Notes on a minibinder against an SRPBCC family protein

The target was an SRPBCC family protein from Candidatus Rokubacteria bacterium; the sequence used may be one domain of it.

Target sequence: MPPLSHCVTAECAVPARRAYAFLADGLEVGRWALGSFAASKVGRNLFRGRSLFDGTDVLYRPVGDAARLIVDYHVGTKPQALAPRVMARVVPGEATGRDKGSCLVTLVAWRDASMSEARWERLVACHEVEIRLVQALLAEGKGP

Starting minibinder, the first incumbent: DDDDRYERRLRRTRDRVRDFMDENGDELDDDDRERIEILLEKFGRVFRNGRDDPDAVRRILGRAKKLFRQLIQAIEERAERRRRR

The predicted pose of the binder on its target:
């Protein structure tokens, strides 16, 4: 049986609060998420993106907790039926013996019960690339 | 060195994808082309950011090849259905 979740982490060369702000911004999601490109705002903290792989629309709501540096991404196809299947967690660099100007960013996905093995493997491959896109985009934007 | 080798592999992958686009241009709609170009741009950005970490670059290249294969296969399947109608 395939795993029920996937977790991937990268160190980012920016302070934790900047990484959190980037991850919590629903329009910025379209820059790093391969399943939600071409992001636009379609309601109060509600966004639409498109999957690079099948062209379908995905709705998402980034629900942030700035005190804990966590973003729960509620995702789905209907606004009233979004589910928290993806999460970003940021850990300040100093909390793990690293530089204060750095942080760790973790992406977590929980496998939906209806998801085929091939679709799950695609999601895993996407997250492995996406964590590096987050790292790259934060590094590019860290200056004024 | 190892960085130069992985850069060449990424360029070969990009070139194969662009050859596919050129050879199949009549069967690709604007949306297909946009998705391919966006994926290419994103992988280029990831590679440039991680080029000093050969293990990360190798893992990312493997993932990128898998994702391009899946996208290309989906496009080819749609194109085949159109030809058979």
């Amino acid at each position: 049986m395939p795993p029920l979740s996937h977790c991937v982490t990268a160190e980012c060369a920016v302070p934790a609060r900047r990484a959190y702000a980037f991850l919590a911004d629903g329009l910025e999601v379209g820059r790093w998420a391969l399943g939600s490109f071409a992001a636009s705002k379609v309601g109060r903290n509600l966004f639409r993106g498109r999957s690079l792989f099948d062209g379908t629309d995905v709705l998402y709501r980034p629900v942030g907790d700035a005190a804990r540096l966590i973003v729960d991404y509620h995702v789905g196809t209907k606004p009233q039926a979004l589910a928290p299947r993806v999460m970003a967690r940021v850990v300040p660099g100093e909390a793990t013996g690293r530089d204060k100007g750095s942080c760790l960013v973790t992406l977590v996905a929980w496998r939906d019960a209806s998801m085929s093995e091939a679709r799950w493997e695609r999601l895993v491959a996407c997250h492995e690339v996406e964590i590096r896109l987050v790292q790259a985009l934060l590094a590019e934007g860290k200056g004024p | 060195d190892d960085d130069d080798r992985y850069e060449r592999r990424l360029r070969r992958t990009r070139d194969r994808v662009r050859d596919f686009m050129d050879e199949n241009g009549d069967e690709l709609d604007d949306d297909d082309r946009e998705r391919i170009e966006i994926l290419l741009e994103k992988f280029g950005r990831v590679f440039r950011n991680g080029r000093d970490d050969p293990d990360a670059v190798r893992r990312i290249l493997g993932r990128a090849k898998k994702l391009f294969r899946q996208l290309i296969q989906a496009i080819e399947e749609r194109a085949e259905r159109r030809r058979r109608r």

Everything said here about structure or binding comes from computer prediction, and none of it was measured.

The first mutant carried three changes, V46F, R59H and Q70F, and against the incumbent it was predicted to lose on binding. Binder V46, on the second helix, had touched target R132 and L133, while F46 kept only R132. On the third helix, H59 formed an H-bond to target E128 where R59 had sat near the like charge of R132, and F70 stayed against target R122 as Q70 had. Nearby, binder R45 lost its contact with target A136. The bulkier ring at 46 may have fitted less well, but the three changes were not separated. The incumbent stayed.

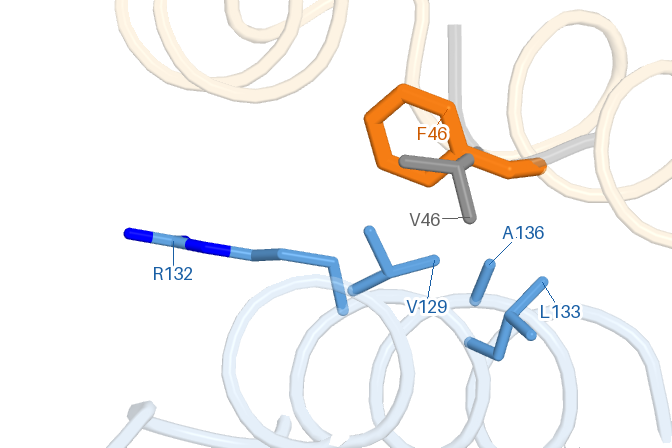
Close-up of V46F with target residues V129, R132, L133 and A136; the old side chain is gray, the new one orange and the target blue. Throughout, dashed lines are the polar contacts of just the one model drawn; the text follows the consensus of the predictions, so the two can differ.

The next mutant combined V46T, R63H and Q70E, and there was reason to expect binding neither stronger nor weaker than the incumbent's. T46 still touched target R132 and L133, and H63, on the third helix, still lay against target A125 and E128. E70 kept its place beside target R122 and added a salt bridge to it. With the old contacts all retained, a near tie seems reasonable, although the extra salt bridge brought no visible gain. The incumbent stayed.

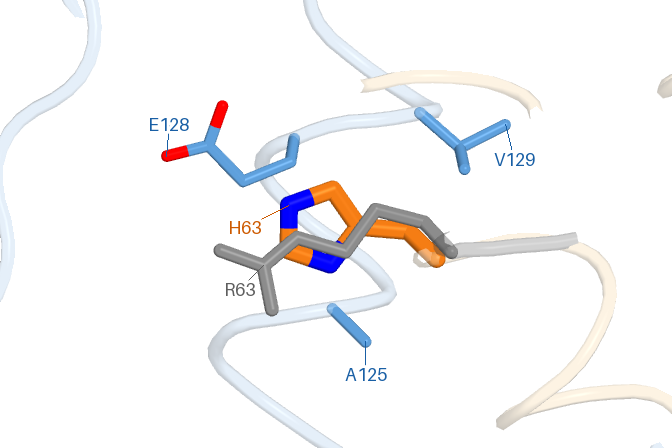
Close-up of R63H with target residues A125, E128 and V129.

With R45K, A56V and I60M introduced together, the predicted verdict for binding was improvement. K45, on the second helix, kept the salt bridge to target E140 and the contact with L137, but gave up L133 and A136. On the third helix, V56 rested on target R132, which A56 had scarcely reached, and M60 touched E128 and V129 as well as the R132 that I60 had met. The longer, flexible methionine probably helped by covering more of the target, though its share cannot be isolated. This mutant became the incumbent.

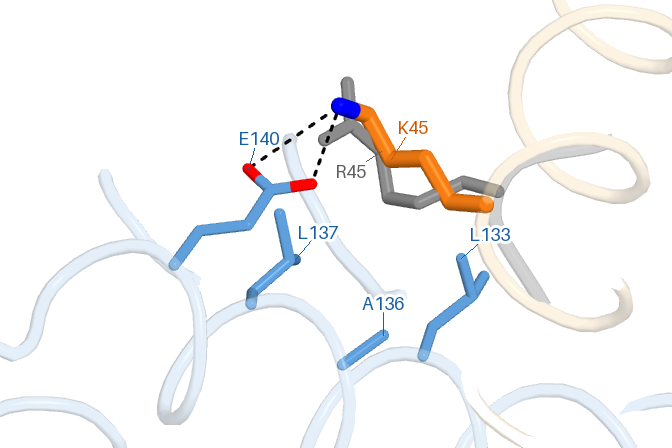
Close-up of R45K with target residues L133, A136, L137 and E140.

Computed for R35L, K42L and R59K: weaker binding to the target. Binder R35, on the second helix, had bonded through its side chain to the backbone of target L52 and lain against F37 and L52; L35 kept only L52. L42 lost the H-bond K42 had made to the backbone of target R31, and exchanged contact with L34 for contact with F37. K59 made only slight contact with target E128. The salt bridges from binder D31 and E34 to target R50 also disappeared. Leucine cannot replace the polar bonds of arginine or lysine, which may account for part of the loss. The incumbent stayed.

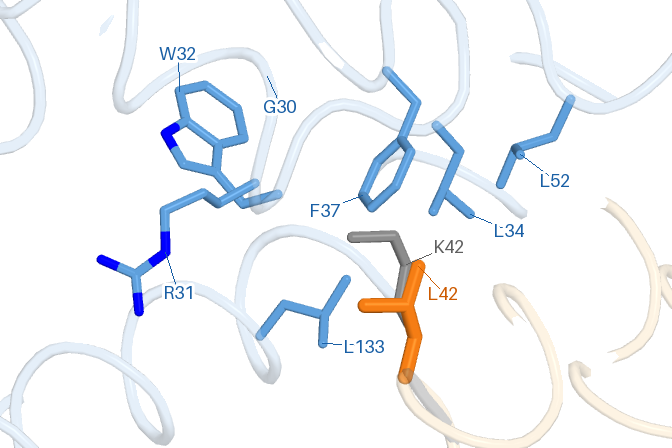
Close-up of K42L with target residues G30, R31, W32, L34, F37, L52 and L133.

A mutant with N49D, R59Q and L71Y followed, and in the computational screen it was predicted to weaken binding by a large margin. D49, on the second helix, still touched target A136 but lost the H-bond that N49 had made to Q135. On the third helix, Q59 gained an H-bond to target E128, and Y71 lay against F53, which L71 had only grazed. Binder E34 lost its salt bridge to target R50, while R35 moved close to that like-charged residue. These contacts only partly explain so large a drop. The incumbent stayed.

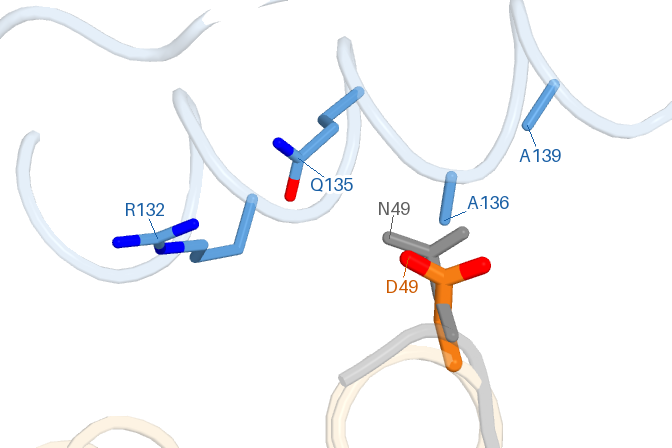
Close-up of N49D with target residues R132, Q135, A136 and A139.

I38V, K42M and K66F came next, and against the incumbent this mutant was predicted to win on binding. V38, on the second helix, kept the contacts of I38 with target F37 and L52. M42 gave up the H-bond to the backbone of target R31 but still covered L34 and L133. On the third helix, K66 had touched only target A125, whereas F66 also reached E121 and R122. The broad aromatic ring at 66 is a plausible source of the gain, though the changes came together. This mutant became the incumbent.

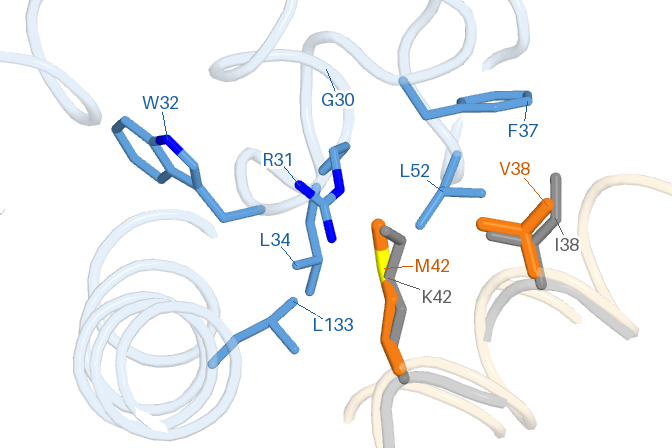
Close-up of K42M and I38V with target residues G30, R31, W32, L34, F37, L52 and L133.

For R35Q, V38N and L39V, all on the second helix, there was reason to expect much weaker binding to the target. Q35 still touched target F37 and L52 but lost the H-bond to the backbone of L52. N38 kept F37 and lost L52, and V39 kept L52 and lost L34. Putting a polar side chain at 38 and a shorter one at 39 probably thinned the greasy contact here. The incumbent stayed.

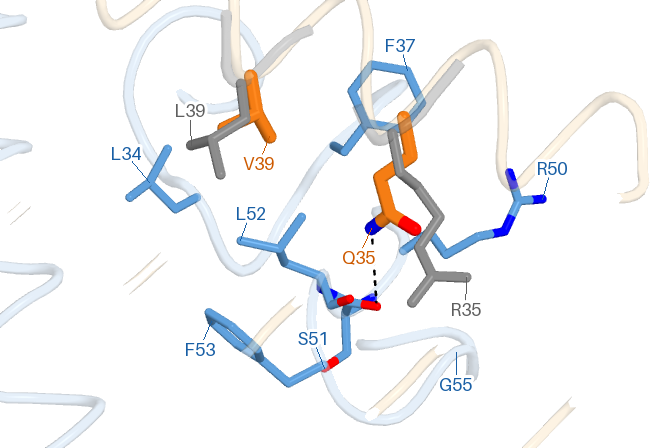
Close-up of R35Q and L39V with target residues L34, F37, R50, S51, L52, F53 and G55.

With E34N, F66W and L71K introduced, the predicted verdict was severe impairment. The model could not place this mutant reliably on the target, so its new contacts cannot be read. In the incumbent, E34 formed a salt bridge with target R50 and touched F37, F66 covered E121, R122 and A125, and L71 lay on F53. Uncharged N34 could not have kept that salt bridge, which may be one part of the failure. The incumbent stayed.

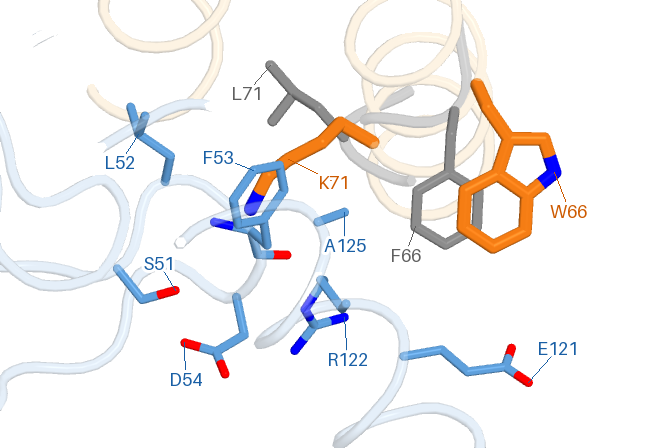
Close-up of F66W and L71K, laid onto the earlier design's pose, with target residues S51, L52, F53, D54, E121, R122 and A125.

Computed for R63H, Q73D and A74I, all on the third helix: essentially unaltered binding to the target. H63 lost the salt bridge R63 had made to target E128, yet still touched A125, E128 and V129. Position 73 had no steady contact with the target before or after. I74 lay more fully against target F53 than A74 had. The small gain at 74 may have balanced the lost salt bridge. The incumbent stayed.

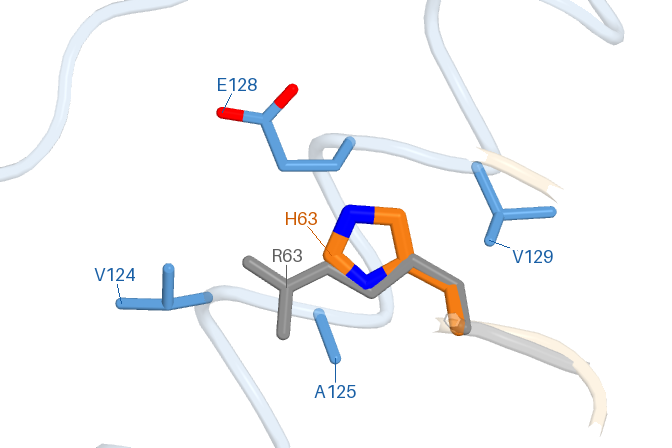
Close-up of R63H with target residues V124, A125, E128 and V129.

The mutant with R35K, M60R and L71F was predicted in our computational screen to weaken binding greatly. Again no trustworthy placement on the target emerged, so only the lost contacts can be described. R35 had bonded to the backbone of target L52, M60 had covered E128, V129 and R132, and L71 had touched F53. R60 would have brought a positive charge towards target R132, a possible source of repulsion. The incumbent stayed.

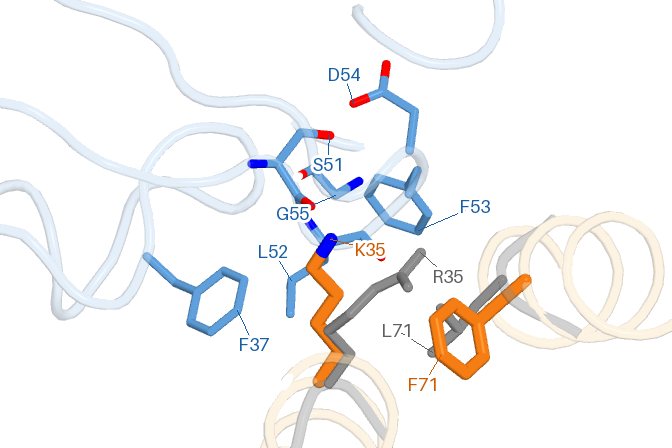
Close-up of R35K and L71F, laid onto the earlier design's pose, with target residues F37, S51, L52, F53, D54 and G55.

K45I, V46I and R63N were tried together, and against the incumbent they were predicted to tie on binding. I45 kept target L133 and L137 but lost the salt bridge to E140, and I46 held R132 and L133 as V46 had. N63 kept only V129, losing A125 and the salt bridge to E128. Meanwhile binder R48 formed a salt bridge with target E140, and N49 moved its H-bond from Q135 to E140. The new partners for E140 may have made up for the lost lysine. The incumbent stayed.

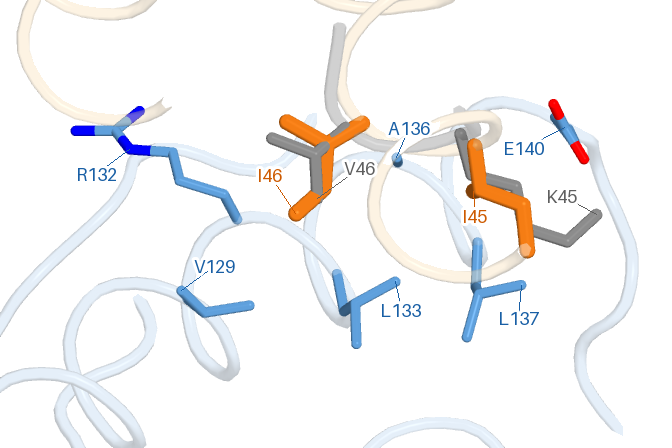
Close-up of K45I and V46I with target residues V129, R132, L133, A136, L137 and E140.

For V38D, N49E and A74P, there was reason to expect far weaker binding to the target. This mutant, too, had no dependable predicted placement. V38 had touched target F37 and L52, N49 had bonded to Q135 and touched A136, and A74 had only skimmed F53. A charged aspartate suits the greasy surface of F37 and L52 poorly, and that may have contributed. The incumbent stayed.

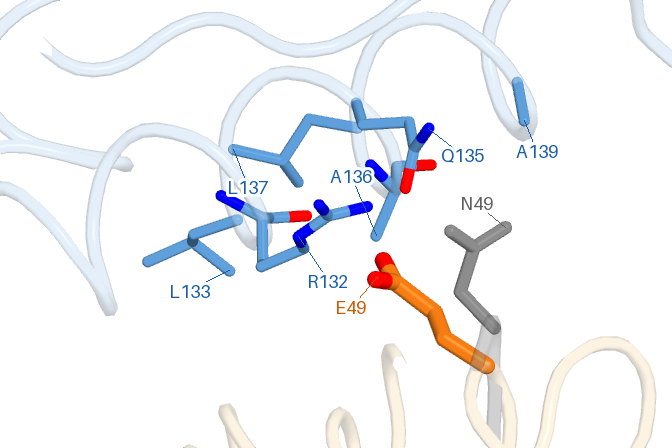
Close-up of N49E, laid onto the earlier design's pose, with target residues R132, L133, Q135, A136, L137 and A139.

With F43Q, K45R and R63V introduced, the predicted verdict was impairment. Q43, on the second helix, had no steady contact, where F43 had touched target V129. R45 kept the salt bridge to target E140 and added A136, but came near the like charge of R31. V63 lost the salt bridge to E128 and turned to L34, F53, A125 and C126. Binder L39 lost both L34 and L52. The loss of the aromatic ring at 43 may have mattered, though it was not tested alone. The incumbent stayed.

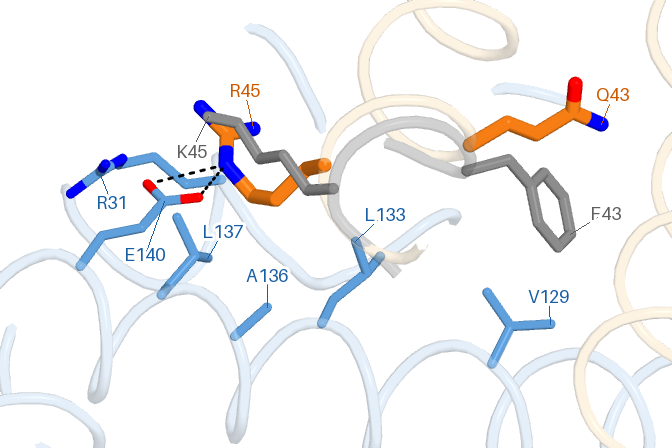
Close-up of K45R and F43Q with target residues R31, V129, L133, A136, L137 and E140.

Computed for M42K, K45I and V46I, all on the second helix: binding to the target about the same. K42 bonded to the backbone of target R31 and still touched L34 and L133. I45 and I46 kept the greasy contacts of K45 and V46, while the salt bridge to E140 passed from K45 to R48. Lysine's long chain can offer both greasy contact and a charged end, which may be why it matched methionine here. The incumbent stayed.

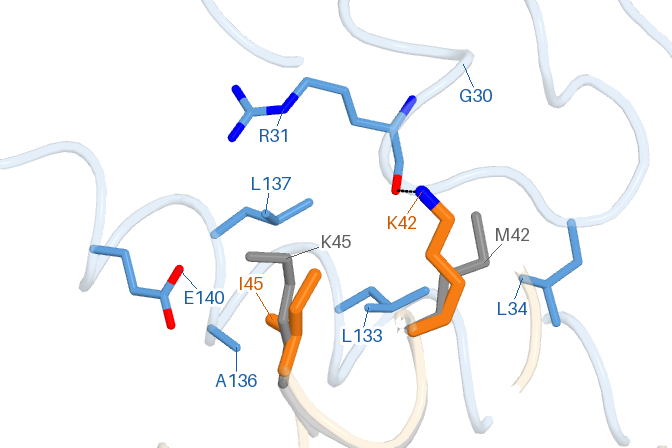
Close-up of M42K and K45I with target residues G30, R31, L34, L133, A136, L137 and E140.

The mutant with F43W, L67E and Q70H was predicted in the computational screen to weaken binding by a wide margin. W43 still touched target V129. On the third helix, E67 kept F53 but lost A125 and C126, and H70 lost both F53 and the H-bond to R122. Binder L39 also came away from L34 and L52. A charge at 67, amid largely greasy contacts, is a likely contributor. The incumbent stayed.

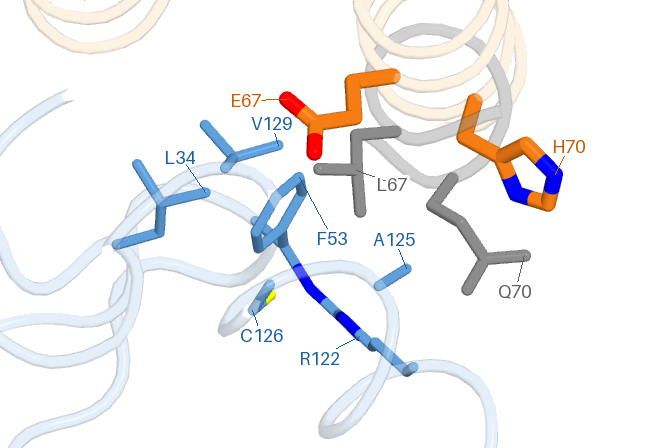
Close-up of L67E and Q70H with target residues L34, F53, R122, A125, C126 and V129.

F43Q, N49L and Q70M made up the next mutant, which against the incumbent was predicted to lose heavily on binding. Q43 again had no steady contact with the target. L49 touched Q135 and A136 but could not keep the H-bond to Q135, and M70 held F53 while losing R122. Losing polar partners at 49 and 70 may have added to the cost of losing the ring at 43. The incumbent stayed.

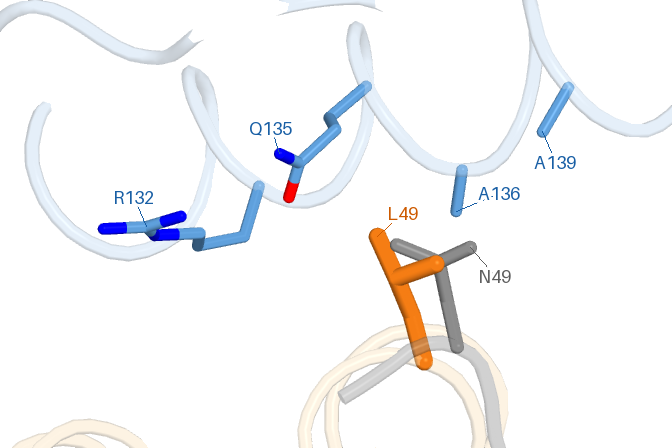
Close-up of N49L with target residues R132, Q135, A136 and A139.

The overall best was therefore the mutant that brought in I38V, K42M and K66F on top of R45K, A56V and I60M, and it was predicted to bind far better than the starting design.

Final design: DDDDRYERRLRRTRDRVRDFMDENGDELDDDDRERIEVLLEMFGKVFRNGRDDPDVVRRMLGRAKFLFRQLIQAIEERAERRRRR

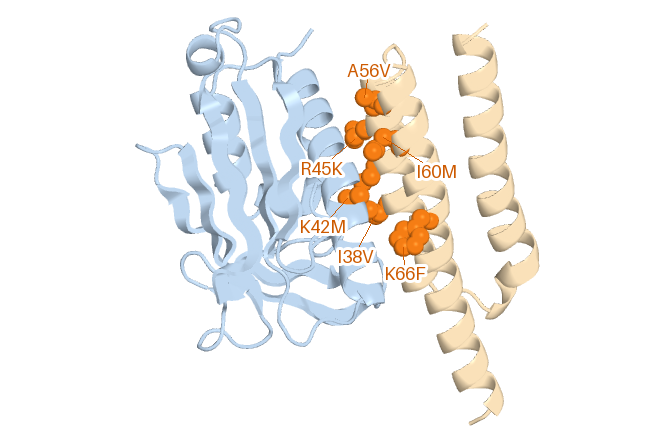
The whole final complex, with the target pale blue, the binder pale orange and the side chains that differ from the start shown as orange spheres.

What the predictions favor is a binder that lays two helices on this target, greasy in the middle and selectively polar around it. On the second helix, they favor valine or isoleucine at 38 and leucine at 39 against target F37, L52 and L34, with phenylalanine at 43 near V129. R35 looks worth keeping for its bond to the backbone of L52: leucine, glutamine and lysine there all came in losing mutants. D31 and E34 suit the positive charge of target R50. N49 pairs with Q135, and aspartate, glutamate and leucine at 49 all came with large predicted losses.

On the third helix, they favor methionine at 60, phenylalanine at 66, and leucine at 67 and 71, covering the surface from target F53 through A125 to V129 and R132. Some positions are forgiving: 42 took lysine or methionine, 45 lysine or isoleucine, 46 valine, threonine or isoleucine, and 63 arginine, histidine or asparagine. The predictions advise against charge at 38 or 67, and against losing the ring at 43. Since every mutant carried three changes, the blame at any single position remains provisional.